# Nanobody replacements against a bacterial peptidoglycan-N-acetylglucosamine deacetylase

The target was a bacterial peptidoglycan-N-acetylglucosamine deacetylase.

Target sequence: MLTSSKAEKPKRVALSFDDGPNPTITPRVLEALGRYGIKAAFFVCGANVKRCPCIVKLIDKEGHIVGNHTYSHSFLLTLTGLALGETLKTQEMLRDILGKDMRFFRPPWGISNPFFIRRLKRMGFRIVPFDVIAYDWKKGVKAEDIVMRVKRYVKEGSIVLLHDGDETKEHADRMEVVKAIPGIVESLRALGYEFVRVDEIVGERT

Starting nanobody, numbered sequentially along the chain: QVQLVESGGGLVQAGGSLRLSCAASGSIIRLHGVGWYRQAPGKQRELVAAIGIKDKTYYADSVKGRFTLSRDNAKNTVYLQMNSLKPEDTAVYYCNVPSENNYWGQGTQVTVSS

The predicted pose of the binder on its target:
């Protein structure tokens, strides 16, 4: 069913994944996204990057955005604003791996210090928010729950928060997130959404 | 446009309890962490407690064991339960959401009489 040139433009949505890379989960997320031709954003912690920098290269090579998520995912350092040194350590690591500075930052835990945020912005970082949370970290969550919550809250220009890791833990149980990706993509496409990268959304607002 | 509104302050005797609320327009509290700050007369604003999106909490040493954070995502509200109040808890209490734009409420006065 084709629309005319006067039809309403497709609604846009962006997927984003925090707390990676994870050696088991992140490759499966990438595979699922690749099957649908979707590009997303991955906010990576430096401690995780150190364990397997090759996954970061894969994220970038497949056309996804890599963003900075501090080094240690420390609640206290982020909250008090003392995370700058470790955030720049992660930036340096990512620059060494990818040959470029990361443009985007997302604070761990959805909280930060006002002065830390202002300082990052003055240094050229864009702080990437989210509009949809699926509670994909909760014990017992199933892929169907994740899909249902995304469908319920998504709207034009939404940035969806998901996780492909668990803070800086070496192992994370995020297979329900992987399993949810087909349902998210198929159901949102059926509702008229087009999947875009976060830079297409945040760049228009900034 | 996000607006934060604190409520629940008042006058209470030492040893008493108050429950502060921070309510937001839209869904910002459901989607972000919240920090509670306080400012006593002549002093700098200080962080008292904070709750992250996964319900991770922080409490300043001066309030640990007496104050408890909770979040009601359906009401887009964070609560600060303050028990065993002391005169040194007297301050204006503010909630803060430090997303891409720092949002502050107007503050609510807490006065603890001896």

All structures and effects on binding were computed predictions, and none was measured.

## CDR1 and CDR2 around target L79 and W109

Step 1, G35I in the binder's CDR1, gave a predicted gain. The glycine had only grazed target I111, whereas the isoleucine lay against both I111 and L79. A branched nonpolar side chain probably filled space beside these hydrophobic residues that glycine had left empty. Elsewhere, binder A50 reached target F75, binder K54 formed a hydrogen bond to target H163, and the backbone of binder P98 formed one to target S112. G35I was carried forward.

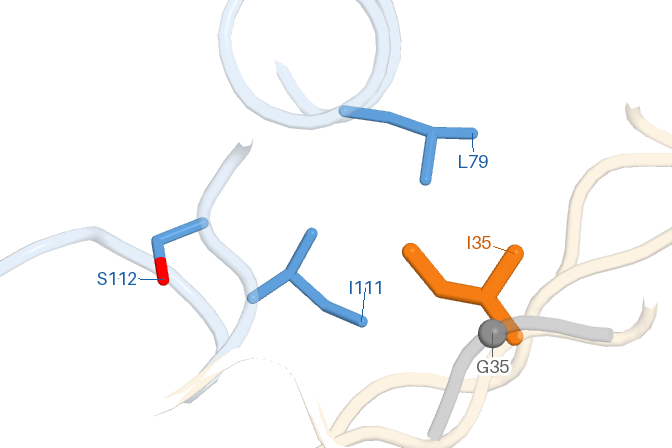
G35I is shown with the old side chain in gray, the new one in orange, and target residues L79, I111 and S112 in blue. These views use one predicted model apiece and draw its polar contacts as dashes; the text follows the consensus of the predictions, so the two can differ.

In step 2, K56W in CDR2 ranked far lower than the best design so far and was dropped. Lysine and tryptophan both rested against target F75 and W109, so the contacts did not explain the loss. One possibility was that the wide, rigid indole fitted poorly between these aromatic residues, where a slender lysine could bend.

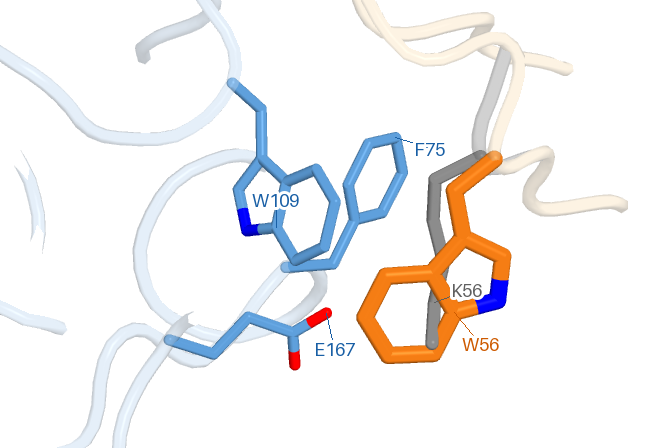
K56W is shown with target F75, W109 and E167.

Step 3 tried G33E in CDR1, which was predicted to diminish binding sharply and was not kept. The glycine had made a backbone-to-backbone hydrogen bond with target G110. Glutamate gave that up, instead touching target I111 and bonding to the backbone of target S112. Binder I35 and P98 lost contact with I111, and binder A50 with target F75. The close approach of the two backbones probably left little room for a side chain, especially a charged one beside hydrophobic I111.

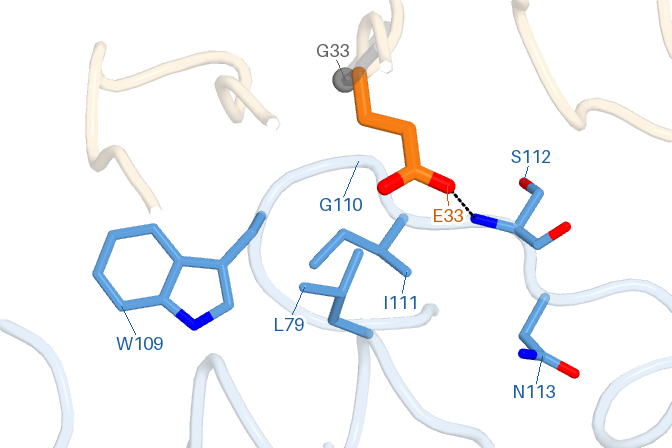
G33E is shown with target L79 and the stretch from W109 to N113.

A50S in CDR2, step 4, left the ranking about the same, and alanine stayed. Serine touched target F75 and L79 just as alanine had, suggesting that a small hydroxyl was tolerated at this nonpolar spot. Binder I35 parted from target I111 and binder K54 from target H163, with no evident cost.

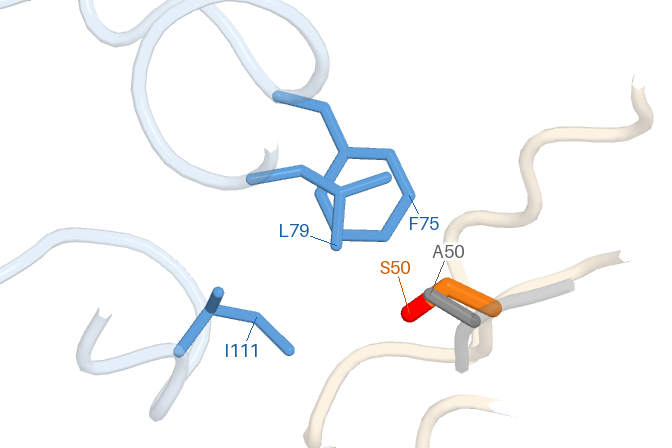
A50S is shown with target F75, L79 and I111.

Step 5 put A50M at the same position, and the result was inferior by the score. Methionine kept the contacts with target F75 and L79 and extended to I111. The I35 and K54 contacts that had vanished with serine vanished here too, so they were unlikely to account for the loss alone. More plausibly, the longer side chain crowded a site suited to small residues. A50 was retained.

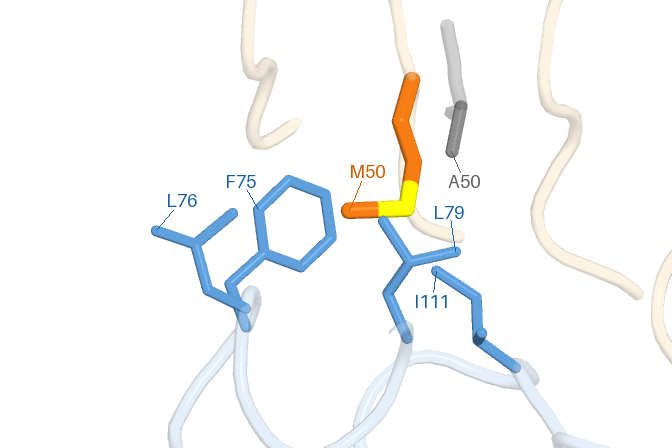
A50M is shown with target F75, L76, L79 and I111.

With I53L in CDR2, step 6 produced no appreciable predicted change. Leucine preserved the backbone hydrogen bond to target W109 and the nonpolar contacts with W109 and F130, and it also touched G110. Binder K54 lost its hydrogen bond to target H163. The aromatic surface seemed to accept either aliphatic shape, and I53 remained.

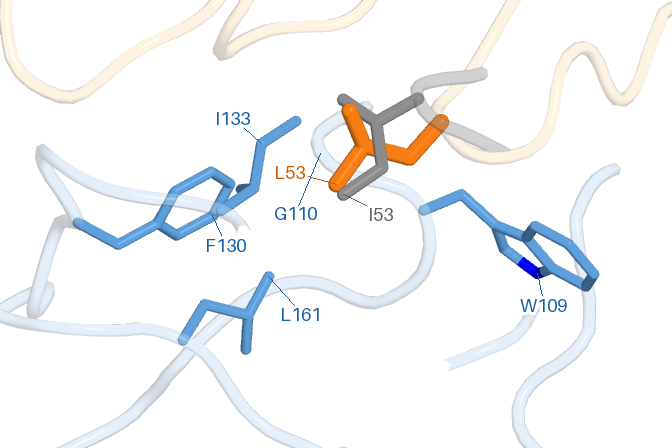
I53L is shown with target W109, G110, F130, I133 and L161.

## CDR1 near target Y135 and R149

The replacement in step 7, R30E in CDR1, was expected to make a stronger binder. Arginine had leaned on target Y153. Glutamate instead lay along target I133 and Y135, hydrogen-bonded to Y135 and formed a salt bridge with target R149. Reversing the charge apparently suited this region, since an acid could pair with R149 where another arginine could not. The design with G35I and R30E became the best design so far.

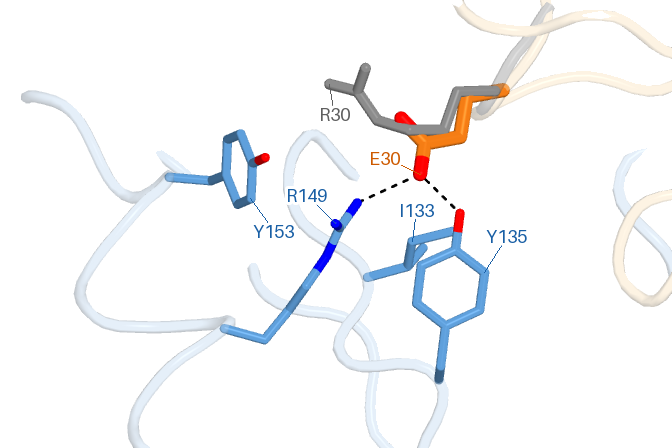
R30E is shown with target I133, Y135, R149 and Y153.

## CDR2 from target F75 to D19

Step 8, Y58W in CDR2, ranked about level with the best design so far. Tryptophan covered the same target residues as tyrosine: F75, L76 and L79. The larger ring was accommodated on this hydrophobic patch but found no new partner, and it was not adopted.

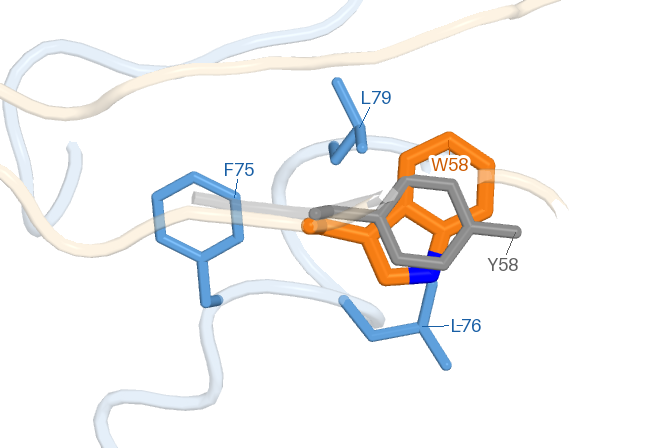
Y58W is shown with target F75, L76 and L79.

Y58G followed in step 9 and made little difference by the score. Removing the ring left only a faint contact with target F75 and none with L76 or L79, while binder I35 slipped off target I111. The tyrosine therefore seemed to contribute less than its contacts suggested. With no gain from glycine, Y58 stayed.

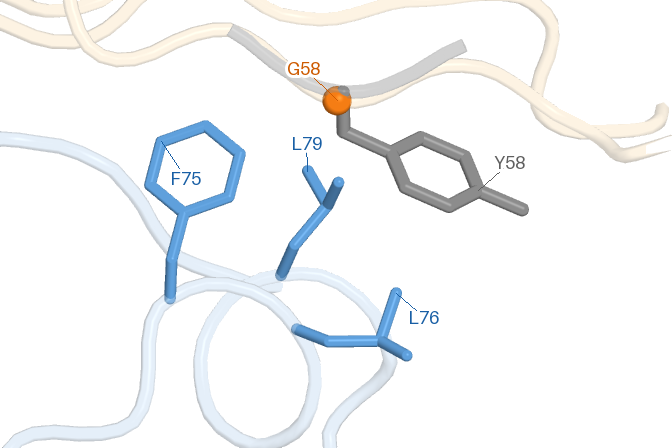
Y58G is shown with target F75, L76 and L79.

In step 10, K56V had essentially no predicted effect on binding. Valine met target F75 and W109, as lysine had. The positive charge thus appeared dispensable, and the earlier loss with tryptophan looked more like a matter of bulk or shape than of missing charge. Lysine was kept.

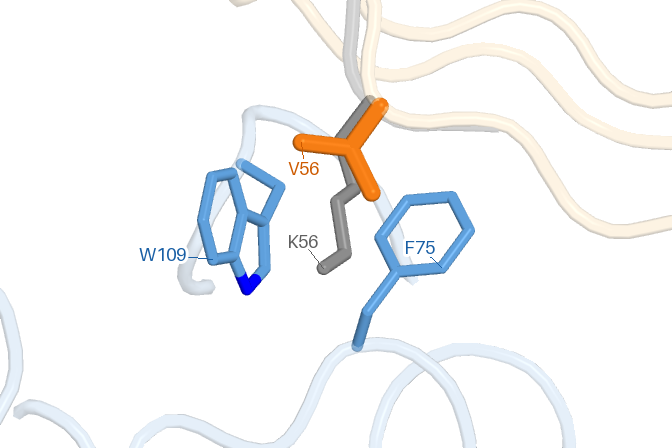
K56V is shown with target F75 and W109.

Step 11 tested K54R in CDR2, and the ranking held about steady. Lysine had formed a salt bridge with target D19, touched W109 and W137, and hydrogen-bonded to H163. Arginine kept the D19 bridge and both tryptophan contacts, added a bridge to target D166 and lost H163. Both side chains sat near the like charge of target R174. The traded interactions may have balanced out, and K54 remained.

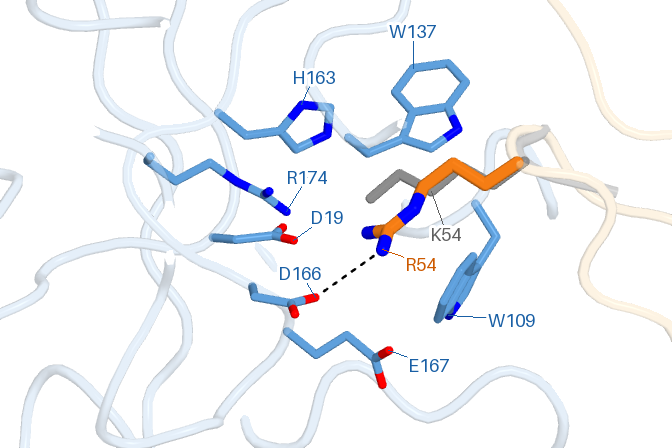
K54R is shown with target D19, W109, W137, H163, D166, E167 and R174.

Step 12 returned to I53L, now in the design carrying R30E, and it was again neutral by the score. Leucine held the backbone bond to target W109, lay against W109 and F130, and added G110, while binder K54 again lost its hydrogen bond to target H163. The tolerance for leucine thus held with either residue at position 30. Isoleucine was left in place.

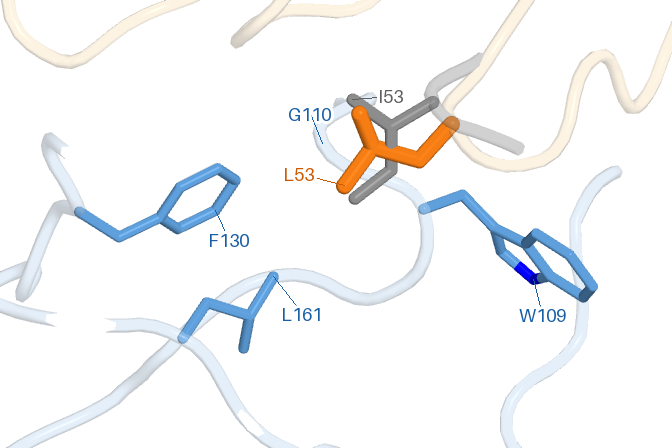
I53L is shown with target W109, G110, F130 and L161.

## Near target G110 and L76

H32F in CDR1, step 13, brought neither a clear predicted gain nor a loss. Phenylalanine, like histidine, only brushed target G110. Elsewhere, binder L31 picked up target V132, and binder E100 touched target I127 and bonded to its backbone. These additions did not lift the ranking, and H32 stayed.

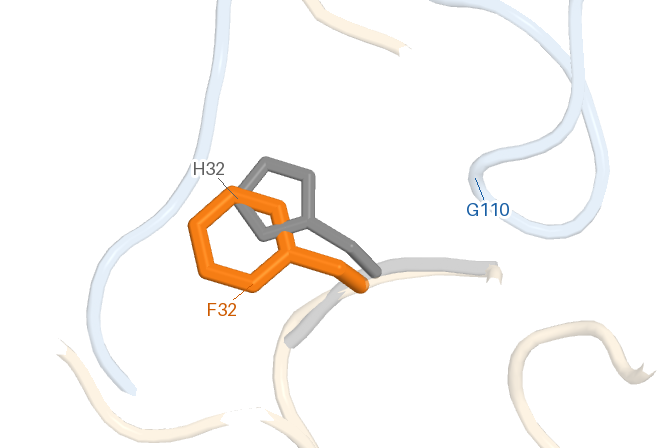
H32F is shown with target G110.

Step 14 introduced Y58N, which ranked much as the best design so far did and was set aside. Asparagine still reached target F75 and L79 but no longer L76. Large aromatic, small polar and absent side chains had now all fared alike here, suggesting that position 58 did little to hold the complex together.

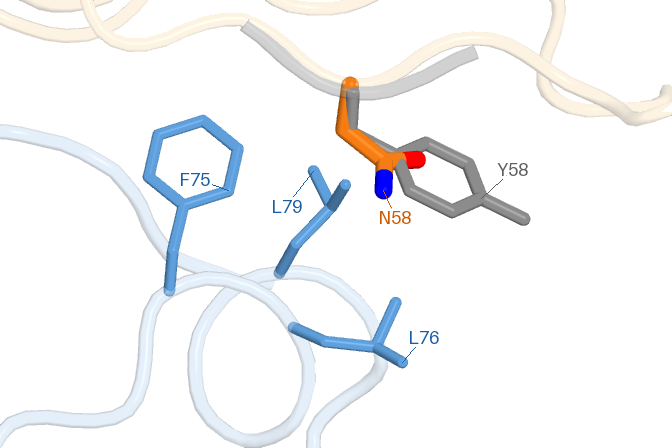
Y58N is shown with target F75, L76 and L79.

In step 15, H32N was predicted to leave binding roughly unchanged. Asparagine had the same marginal contact with target G110 as histidine. Since neither a polar amide nor a nonpolar ring had mattered, this side chain probably played little part in the interface. Histidine was retained.

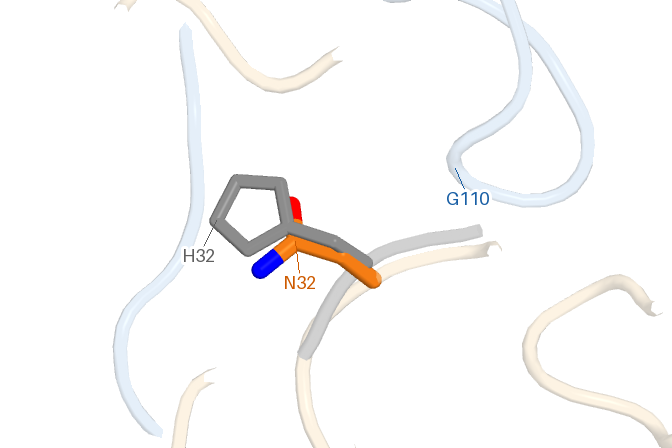
H32N is shown with target G110.

## CDR3 and CDR2 near target S112 and E167

Step 16, P98K in CDR3, was predicted to boost binding. Proline had rested on target I111 and S112. Lysine kept both, reached target P114 and made a backbone-to-backbone hydrogen bond with S112. It formed no salt bridge, so the benefit more likely came from its long aliphatic chain and from a freer backbone with the amide hydrogen that proline lacks. The gain came even though binder I35 lost target I111, binder L47 lost target L79 and binder A50 lost target F75. P98K joined G35I and R30E in the best design so far.

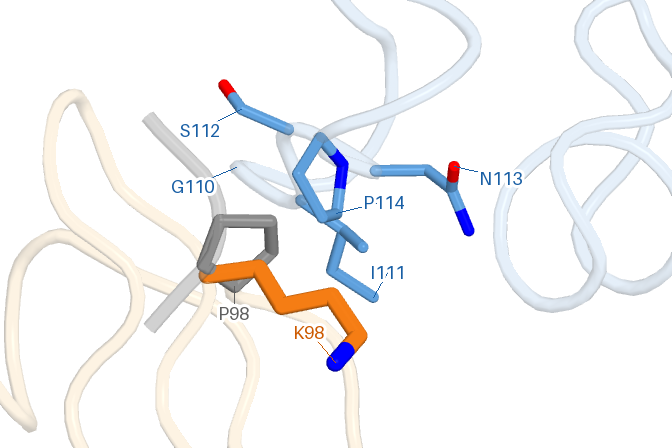
P98K is shown with target G110, I111, S112, N113 and P114.

K56R in step 17 was about equal by the score. Arginine kept the contacts with target F75 and W109 and added a salt bridge to target E167, while binder A50 regained target F75. The new ion pair brought no evident benefit, perhaps because it only offset the cost of taking both charges out of water. K56 stayed.

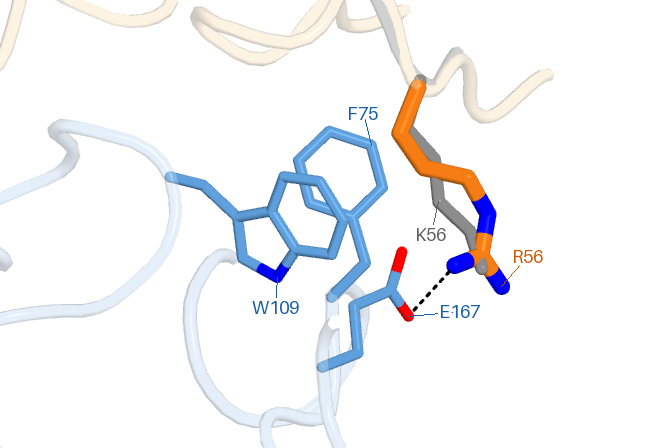
K56R is shown with target F75, W109 and E167.

## The interface as a whole

The best design overall carried R30E, G35I and P98K. It ranked far higher than the starting nanobody, and its interface was predicted with confidence.

Final sequence: QVQLVESGGGLVQAGGSLRLSCAASGSIIELHGVIWYRQAPGKQRELVAAIGIKDKTYYADSVKGRFTLSRDNAKNTVYLQMNSLKPEDTAVYYCNVKSENNYWGQGTQVTVSS

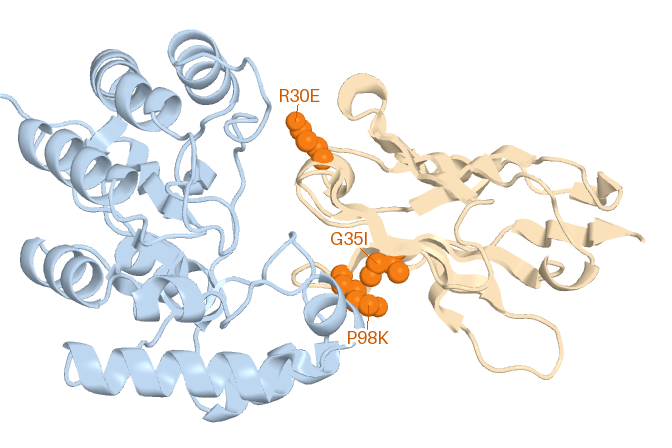
The whole final complex is shown with the target in pale blue, the binder in pale orange, and the side chains that differ from the start as orange spheres.

The predictions favored a binder that followed the backbone of the target's W109 to S112 loop. In the final model, binder G33 made backbone hydrogen bonds with W109 and G110, binder I53 with W109, and binder K98 with S112. Glycine was strongly preferred to glutamate at position 33. At position 98, lysine was preferred to proline, with its chain extending to target P114.

Around that loop, the predictions favored nonpolar side chains of fitting size: isoleucine at 35 and a small residue at 50 beside target L79, and isoleucine or leucine at 53 against target W109 and F130. Binder L31, never varied, covered target F130, D131 and I133. Among the charged contacts, glutamate at 30 paired with target R149 and bonded to target Y135, which framework N73 of the binder also reached. Lysine and arginine served equally at 54 opposite target D19, though no uncharged residue was tried there.

Positions 32 and 58 accepted every replacement tried, and position 56 accepted lysine, valine or arginine. The predictions argued against glutamate at 33, methionine at 50 and tryptophan at 56, most likely because each placed too much side chain where the target left little room.